# Editing a minibinder against a Xanthomonadales response regulator

The target is a response regulator from Xanthomonadales, or possibly one domain of it: MGRCTVVVAEDHPAVAAQLRELLAHEFEVAAVVGDGQALVEAVQRLSPQVAVTDISMPGTDGIDATRLLLKTNPRTRVILLTVHHDLNLVRQGLLAGCSGYVLKSSAGEELLMAIDTALQGGTFLSAELAPPDVLDELMRRWVRKSECPVTGVGI

The starting design is a 67-residue minibinder: MAAYRPAPYYVLNPRNPRAERLLERAYRRFRRAGPREKRRILRRFRRRARRRGFPYRNAYNILYRLA

Predicted structure:
Amino acid sequence: MGRCTVVVAEDHPAVAAQLRELLAHEFEVAAVVGDGQALVEAVQRLSPQVAVTDISMPGTDGIDATRLLLKTNPRTRVILLTVHHDLNLVRQGLLAGCSGYVLKSSAGEELLMAIDTALQGGTFLSAELAPPDVLDELMRRWVRKSECPVTGVGI
Amino acid sequence: MAAYRPAPYYVLNPRNPRAERLLERAYRRFRRAGPREKRRILRRFRRRARRRGFPYRNAYNILYRLA
């Protein structure tokens, strides 16, 4: 029985090596790539269950790569890594369809939990990225927009 | 103890619409409820989260954080 497969996108080789080492105990790291275009191509080729990507990469960034790869591979769960508290980037990542948004400084503690959350169909956000007032605002905006009668009932 | 390390589940996950409808209904009720009803809602979702996991765990975590 195969383990969950993960593709990692990170342009700093030392960080990529640290992420691979962290993930290898629980997951199969099927590829490590250095930019967003390579990430999209690797996801198309490998159909991984999870993609872990830095936001800041040359060329196609991690948020744009998320939009692109989810069009062809909608089952892949995307975890975005960031170095900063930037609520506009968090909103953009969530709207692009990511299933997790993790501070790089917290990846050693949070990344495995974020992947597990995403595989169960949830979305992981660190508390520092979504304090209660921000969470309430995001919920209010989503509820207003979800007045559409169409239900995606997979019954 | 990392049991409550926040994993706030978020409504902008379009790939699980059943879980998102559950969360939407729970949020609407919770936001307008008084303190006693909020506690009742939280207890109900906590029980369901223990028994069924996702999506009830997702809703419980979000509502608990908003309380």
């Amino acid at each position: 029985m195969g383990r969950c497969t993960v593709v990692v996108a990170e342009d700093h080789p030392a960080v990529a090596a640290q992420l691979r080492e962290l993930l290898a105990h629980e997951f199969e790291v099927a590829a490590v790539v250095g930019d967003g275009q390579a990430l999209v191509e690797a996801v198309q080729r490998l159909s991984p269950q999870v993609a872990v990507t830095d936001i800041s990469m040359p060329g196609t960034d991690g948020i744009d790569a998320t939009r692109l790869l989810l069009k062809t591979n909608p089952r892949t769960r995307v975890i975005l890594l960031t170095v900063h508290h930037d609520l506009n980037l968090v909103r953009q990542g969530l709207l692009a369809g990511c299933s997790g948004y993790v501070l790089k400084s917290s990846a050693g503690e949070e990344l495995l939990m974020a992947i597990d959350t995403a595989l169960q169909g949830g979305t992981f956000l660190s508390a520092e990225l979504a304090p209660p007032d921000v969470l309430d605002e995001l919920m209010r905006r989503w509820v207003r927009k979800s007045e559409c009668p169409v239900t995606g009932v997979g019954i | 103890m990392a049991a409550y390390r926040p994993a706030p589940y978020y409504v902008l996950n379009p790939r699980n619409p059943r879980a998102e409808r559950l969360l939407e209904r729970a949020y609407r009720r919770f936001r307008r409820a008084g303190p006693r009803e909020k506690r009742r809602i939280l207890r109900r979702f906590r029980r369901r989260a223990r028994r069924r996991g996702f999506p009830y765990r997702n809703a419980y975590n979000i509502l608990y954080r908003l309380a």

All structures here are computed, as is every verdict on whether an edit strengthens, weakens or preserves binding; nothing was measured.

## The binder's first helix and its neighbouring strand

The R31K variant should bind about as well as the starting design, which remains the template, our best design so far. In the binder's first helix, R31 lies against the target's R140, placing like charges together. The lysine forms a salt bridge with target D136 instead. That looks like better electrostatics, but it gives up the packing on R140, and the two effects may cancel.

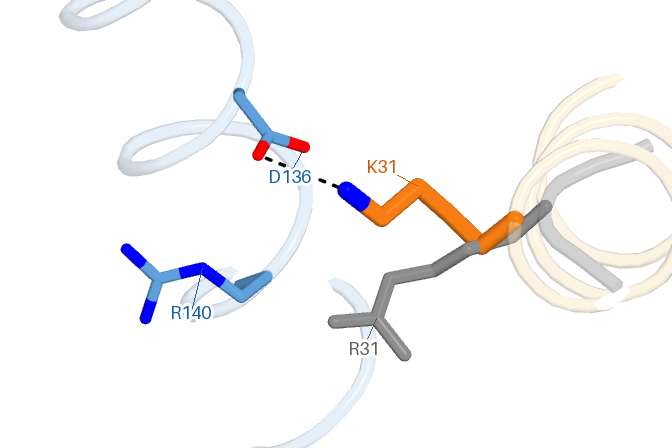
R31K beside target D136 and R140, with the old side chain in gray, the new one in orange and target residues in blue. Only one of the repeated predictions is pictured each time, with dashes for its possible hydrogen bonds; the text goes by what most predictions agree on, which may be fewer bonds.

Predicted affinity after R28L is essentially unchanged, so the template stays. One turn back along the helix, R28 rests on target V143 and E147 and forms a salt bridge with the glutamate. Leucine retains only the V143 contact. In this pose the bridge seems dispensable, at least when a suitable hydrophobic side chain takes over.

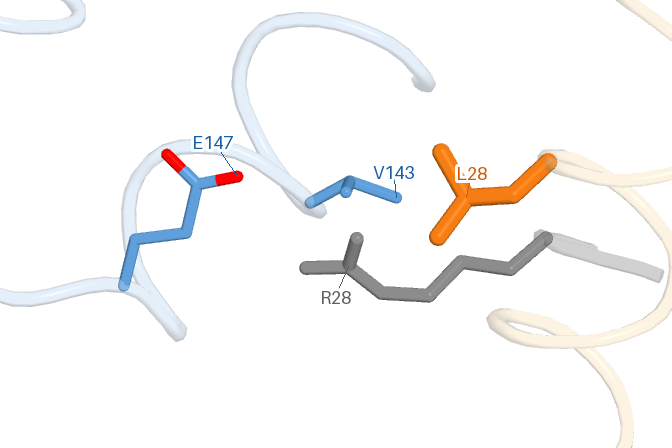
R28L with target V143 and E147.

Incorporating L12V+L23V is predicted to reduce affinity, and the pair is dropped. The binder's L12, on its strand, only grazes target L94, while L23, in the first helix, leans on target M139. With both shortened, the model cannot place the binder reliably. Lost hydrophobic reach is a plausible cause, but we cannot assign it to either valine.

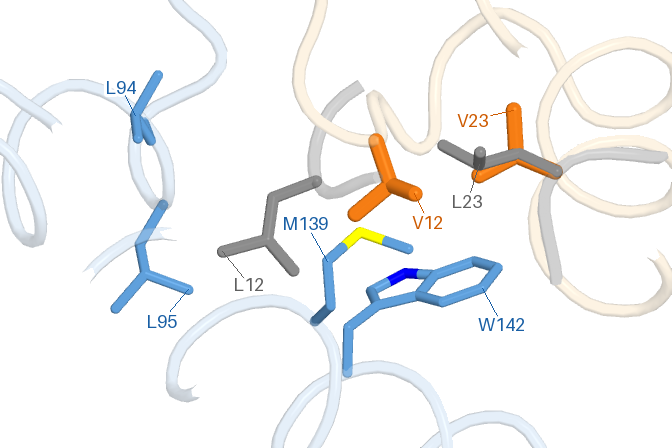
L12V+L23V laid onto the earlier pose, with target L94, L95, M139 and W142.

The E24Q variant is, by prediction, much the same binder as the template and is not kept. E24, on the first helix, touches target W142 and V143, hydrogen-bonds to S146 and sits near the like-charged E147. Glutamine removes that repulsion and preserves the W142 and S146 contacts, though it loses V143. Neutralizing this position is evidently not enough to help.

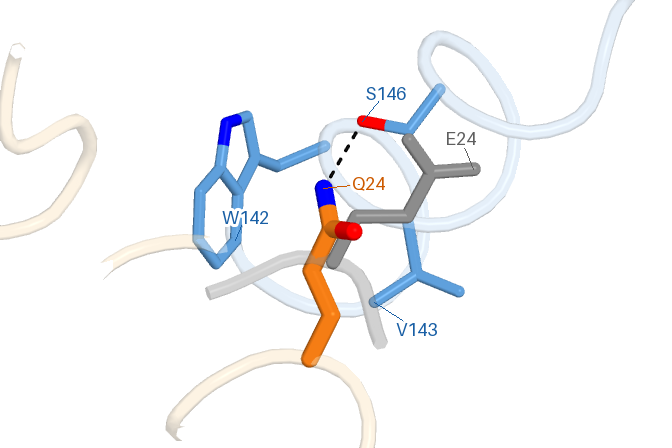
E24Q with target W142, V143 and S146.

## The loops flanking the strand, and the second helix

Next to the template, the P8K variant is predicted to bind better, and it becomes the new template. P8, just ahead of the binder's strand, only brushes target L125. With lysine there, the pose shifts and residue 8 makes a backbone-to-backbone hydrogen bond with target A127. The binder's L12 now meets target L138, and its N13 reaches target W142. Proline has no amide hydrogen and restricts the backbone, so the gain may owe more to removing it than to adding a charge.

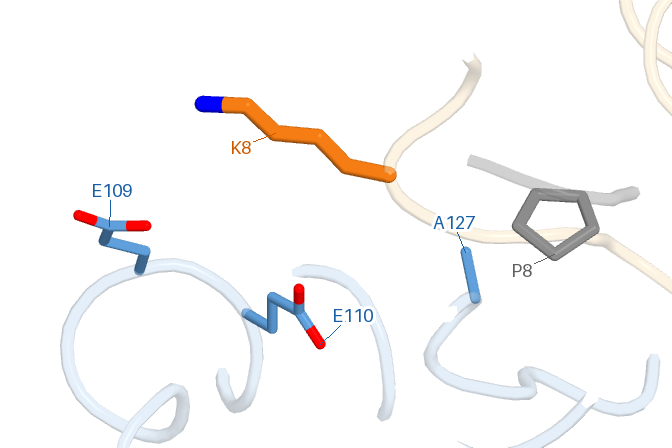
P8K with target E109, E110 and A127, the old binder laid onto the new pose.

The R48E variant is computed to bind better than the template and replaces it. Position 48, in the binder's second helix, has no lasting contact with the target as either residue. The changes come elsewhere: the binder's V11 settles on target F124 and its L12 on M139 and W142, while its N13 lets go of W142. Reversing a charge in this arginine-rich helix might ease repulsion within the binder, but the contacts offer no direct explanation.

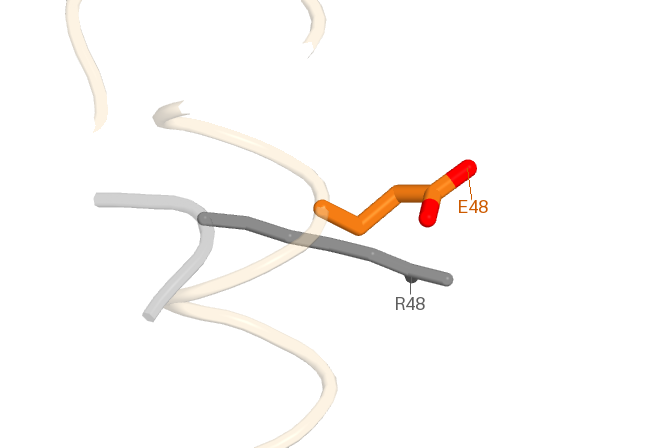
R48E, with the old binder laid onto the new pose and no target residue near enough to draw.

The P14A variant should bind far less tightly than the template and is set aside. In the loop after the strand, P14 lies against target Q120, G121 and W142, whereas alanine scarcely reaches Q120. The binder's V11 also comes off target F124. A methyl group is probably too small to fill this space, and the loop loses proline's stiffness too.

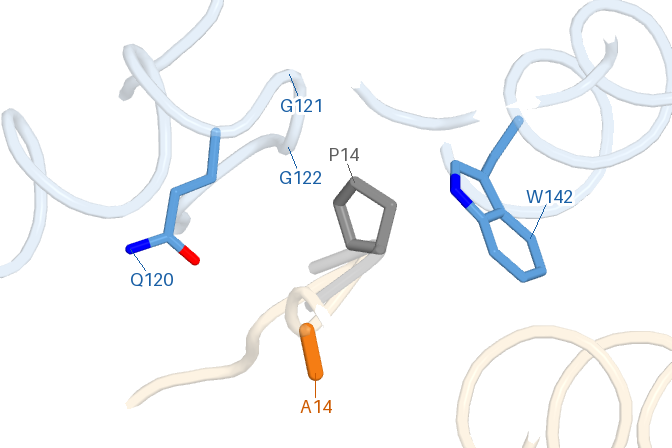
P14A with target Q120, G121, G122 and W142.

## Around the target's W142

Predicted affinity after A7P+E24A is improved, and both edits enter the template. Binder residue 7 only skims target A127, before and after. At position 24, the glutamate's contact with target V143 gives way to alanine against W142. The binder's L23 also gains that tryptophan, while its P14 loses it. A small side chain may let the helix nestle closer, or proline may steady the loop ahead of the strand; neither edit is tested alone.

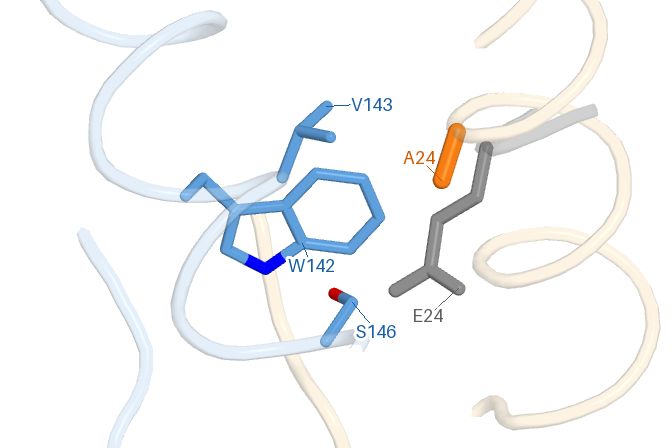
E24A with target W142, V143 and S146.

Incorporating P14I is expected to boost affinity, so it is carried forward. In the current template, P14 touches only target G121, and isoleucine trades that for the large ring of W142. The gain comes despite lost packing between the binder's Y27 and target D136, and between its R28 and target V143. Taken with the alanine result, this suggests that position 14 rewards hydrophobic bulk and does not need proline itself.

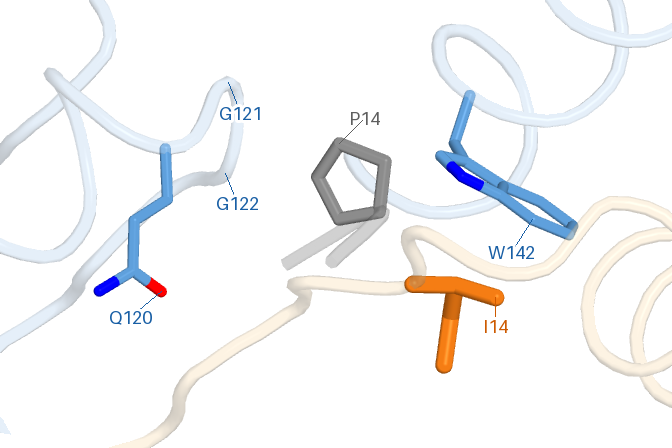
P14I with target Q120, G121, G122 and W142.

## The paired strands and the helices beside them

The K8E+L12Y variant is predicted to be a much weaker binder than the template, and it is discarded. The binder's K8 and L12 make backbone hydrogen bonds to target A127 and T123 respectively, and the leucine side chain sits among target L138, M139 and W142. The variant has no dependable pose. Tyrosine may be too large and polar for that pocket, although the charge reversal at position 8 could also contribute.

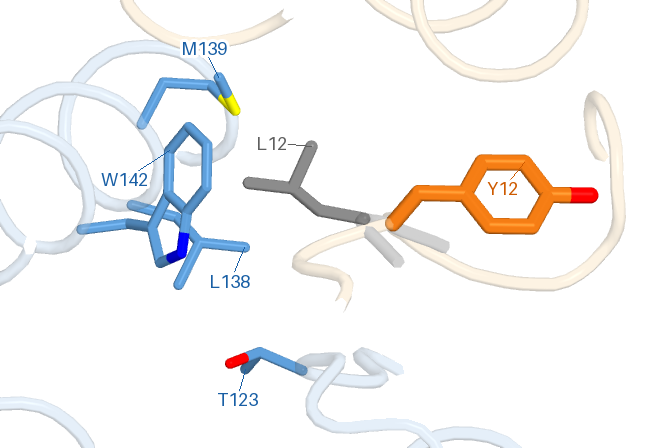
L12Y with target T123, L138, M139 and W142.

Against the template, the Y9W variant is modelled as binding far worse and is not kept. Y9, on the binder's strand, spans target E110, M113 and F124. Tryptophan holds the last two but loses E110. Further along, the binder's V11 moves from target F124 to T117 and its L12 leaves W142, which suggests that the larger ring unsettles the whole strand.

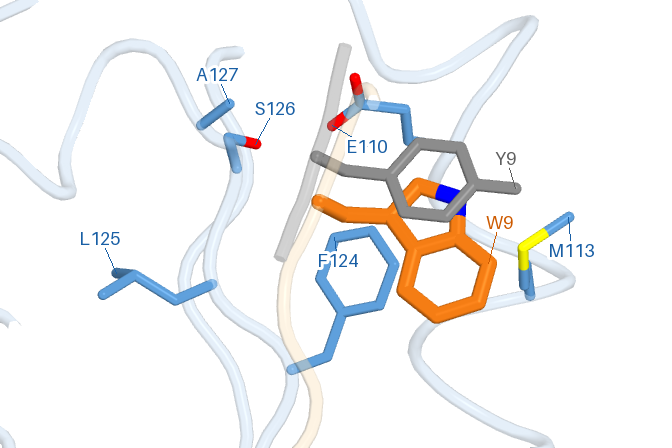
Y9W with target E110, M113, F124, L125, S126 and A127.

The R31W+I62L variant is judged far worse in predicted binding, leaving the template as it is. R31 still lies on target R140, and I62, in the binder's third helix, fits against target L135 and M139. After the edits, no convincing pose emerges. The tryptophan may be too bulky, or leucine may branch in the wrong place, and this design cannot separate the two.

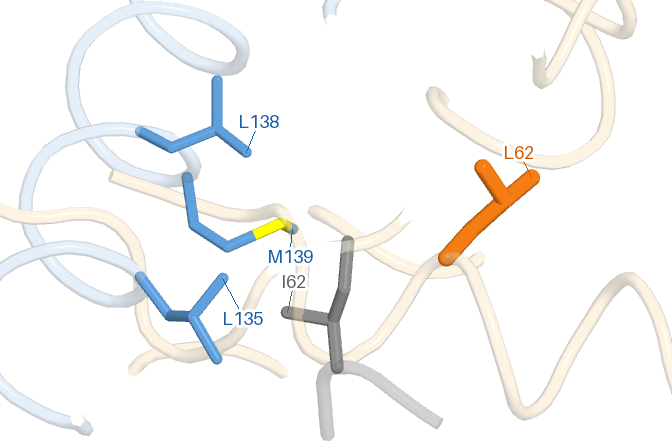
I62L laid onto the earlier pose, with target L135, L138 and M139.

The R28Y variant should bind much more weakly than the template and is dropped. Tyrosine exchanges the salt bridge to target E147 for contact with V143, and the binder's strand loses packing on target E110, F124 and M139. Leucine also gave up that bridge, without penalty, so its loss alone is an incomplete explanation. Perhaps the ring displaces the binder, or the bridge matters more since the pose shifted.

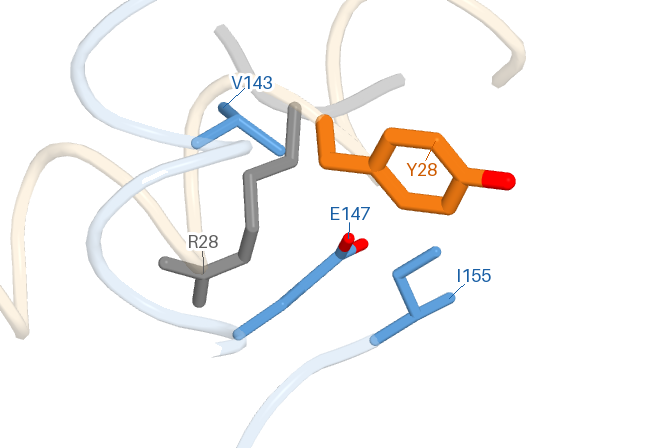
R28Y with target V143, E147 and I155.

## The hydrophobic face of the target's helix

Predicted affinity after L12R is sharply reduced, and the template keeps its leucine. That side chain is tucked against target L138, M139 and W142, with its backbone bonded to T123; with arginine, the model finds no trustworthy pose. Burying a long, charged side chain among these nonpolar residues is likely to be costly.

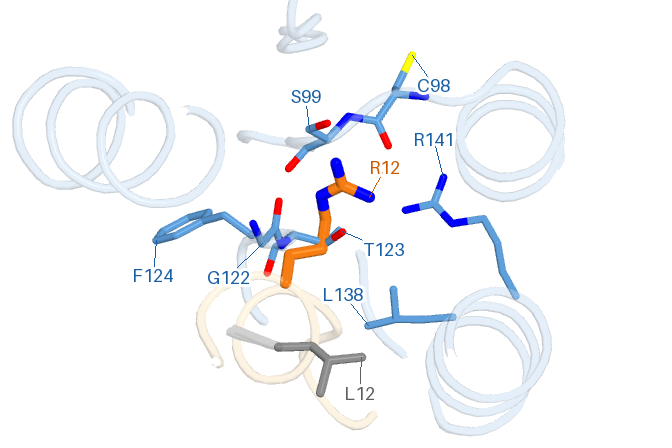
L12R laid onto the earlier pose, with target C98, S99, G122, T123, F124, L138 and R141.

Incorporating V11Y+L66H is expected to cut affinity severely, so neither is retained. The binder's V11 rests on target F124, and L66, at the end of its third helix, covers target P132, L135 and D136. Again the binder cannot be placed with confidence. Tyrosine could crowd the strand and histidine could be too polar for its patch, but either edit might be responsible.

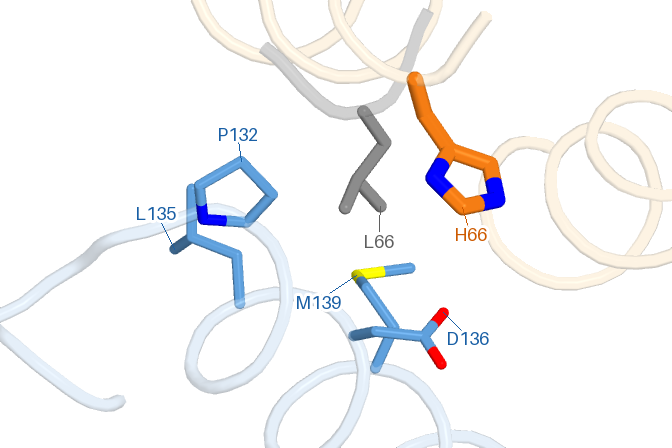
L66H laid onto the earlier pose, with target P132, L135, D136 and M139.

The Y9L+A24Y variant is a far weaker binder than the template in the prediction, and it too is left behind. Like tryptophan, leucine at position 9 keeps target M113 and F124 but misses E110. Tyrosine at 24 extends from target W142 to V143 and E147, yet the binder's nearby Y27 loses its hydrogen bond to the backbone of target D136 and its packing on R140. The new ring may prop the helix away, though the loss at position 9 could matter as much.

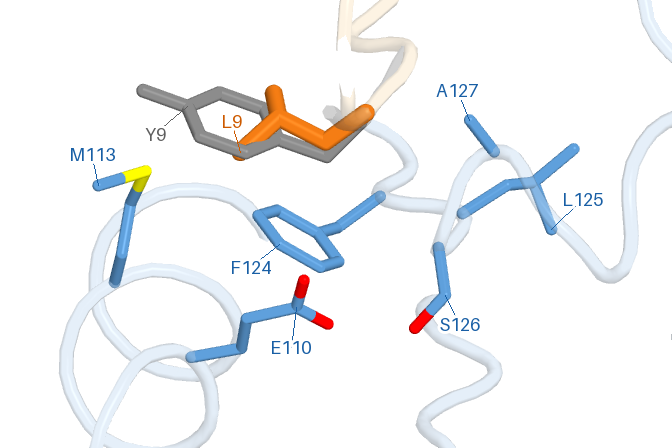
Y9L with target E110, M113, F124, L125, S126 and A127.

Compared with the template, the L12F variant is predicted to bind far worse and is not adopted. Phenylalanine keeps the backbone bond to target T123 and the contacts with L138 and M139, but exchanges W142 for L135. The binder's I14 also leaves W142, its N13 loses a hydrogen bond to target Q120, and its Y9 loses target E110. Hydrophobicity alone seems insufficient, with the ring apparently disturbing the strand and loop.

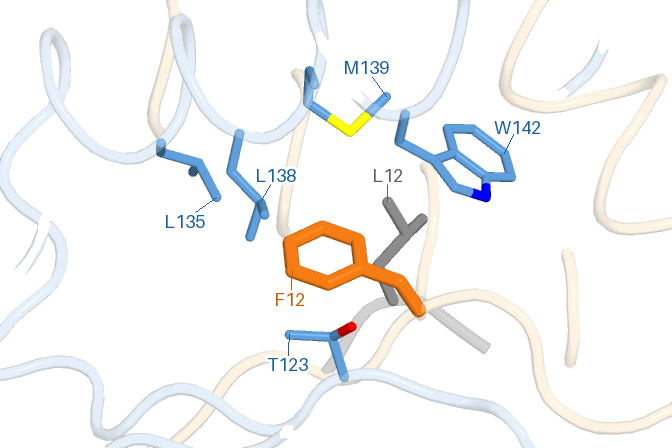
L12F with target T123, L135, L138, M139 and W142.

The L12I variant is also computed to bind far worse, and the template stands. Isoleucine keeps the backbone bond to target T123 and touches the same L138, M139 and W142, so the contacts do not account for the drop. Branching nearer the backbone may simply fit this pocket less well.

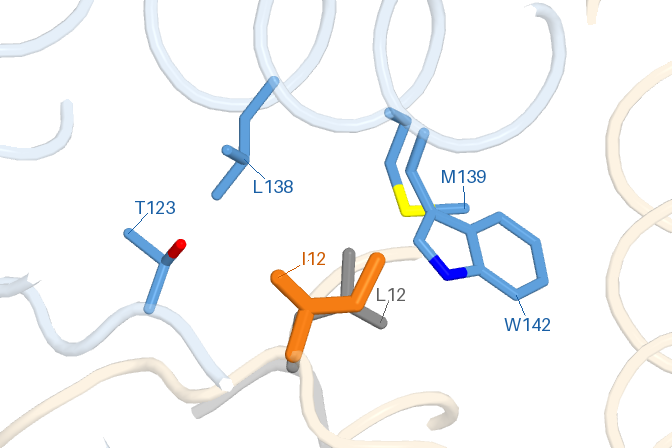
L12I with target T123, L138, M139 and W142.

The I62M variant should bind far less tightly than the template and is not kept. In the binder's third helix, isoleucine covers target L135 and M139; methionine holds M139 but reaches to L138 in place of L135. Giving up L135 and ordering a more flexible side chain may both carry a cost.

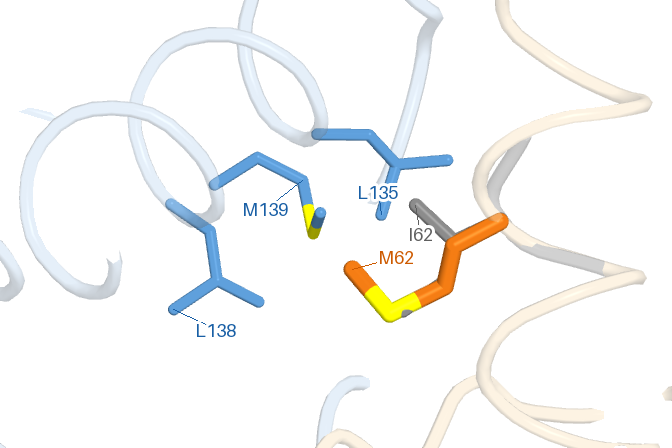
I62M with target L135, L138 and M139.

## What this target wants from a binder

The best design overall carries A7P+P8K+P14I+E24A+R48E and is predicted to bind far better than the start, with a confidently modelled interface: MAAYRPPKYYVLNIRNPRAERLLARAYRRFRRAGPREKRRILRRFRREARRRGFPYRNAYNILYRLA

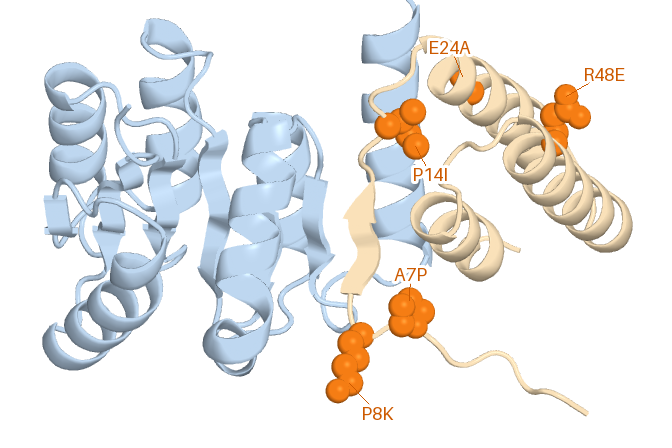
The final complex, with the target in pale blue, the binder in pale orange and the side chains that differ from the start as orange spheres.

The predictions favor a binder strand that pairs with the target's, through backbone bonds from binder residues 8, 10 and 12 to target A127, L125 and T123. Lysine does better than proline at position 8. Position 9 prefers tyrosine, which reaches target E110 as well as M113 and F124. Position 12 is best left as leucine: aromatic, charged and even isomeric replacements all lower predicted affinity.

They also favor close nonpolar packing on the target's helix. The binder's I14, L23 and A24 gather around target W142, with position 14 wanting bulk and position 24 appearing to suit a small residue. Its I62 and L66 cover target L135, and its Y27 lies across target M139, R140 and V143 while hydrogen-bonding to D136.

Charge edits at binder positions 24, 28 and 31 make little predicted difference in the starting pose, while glutamate at 48 helps from outside the interface. What the predictions disfavor is shrinking position 14, swapping I62 for methionine, and putting larger aromatic rings into this snug interface, most clearly at positions 9, 12 and 28.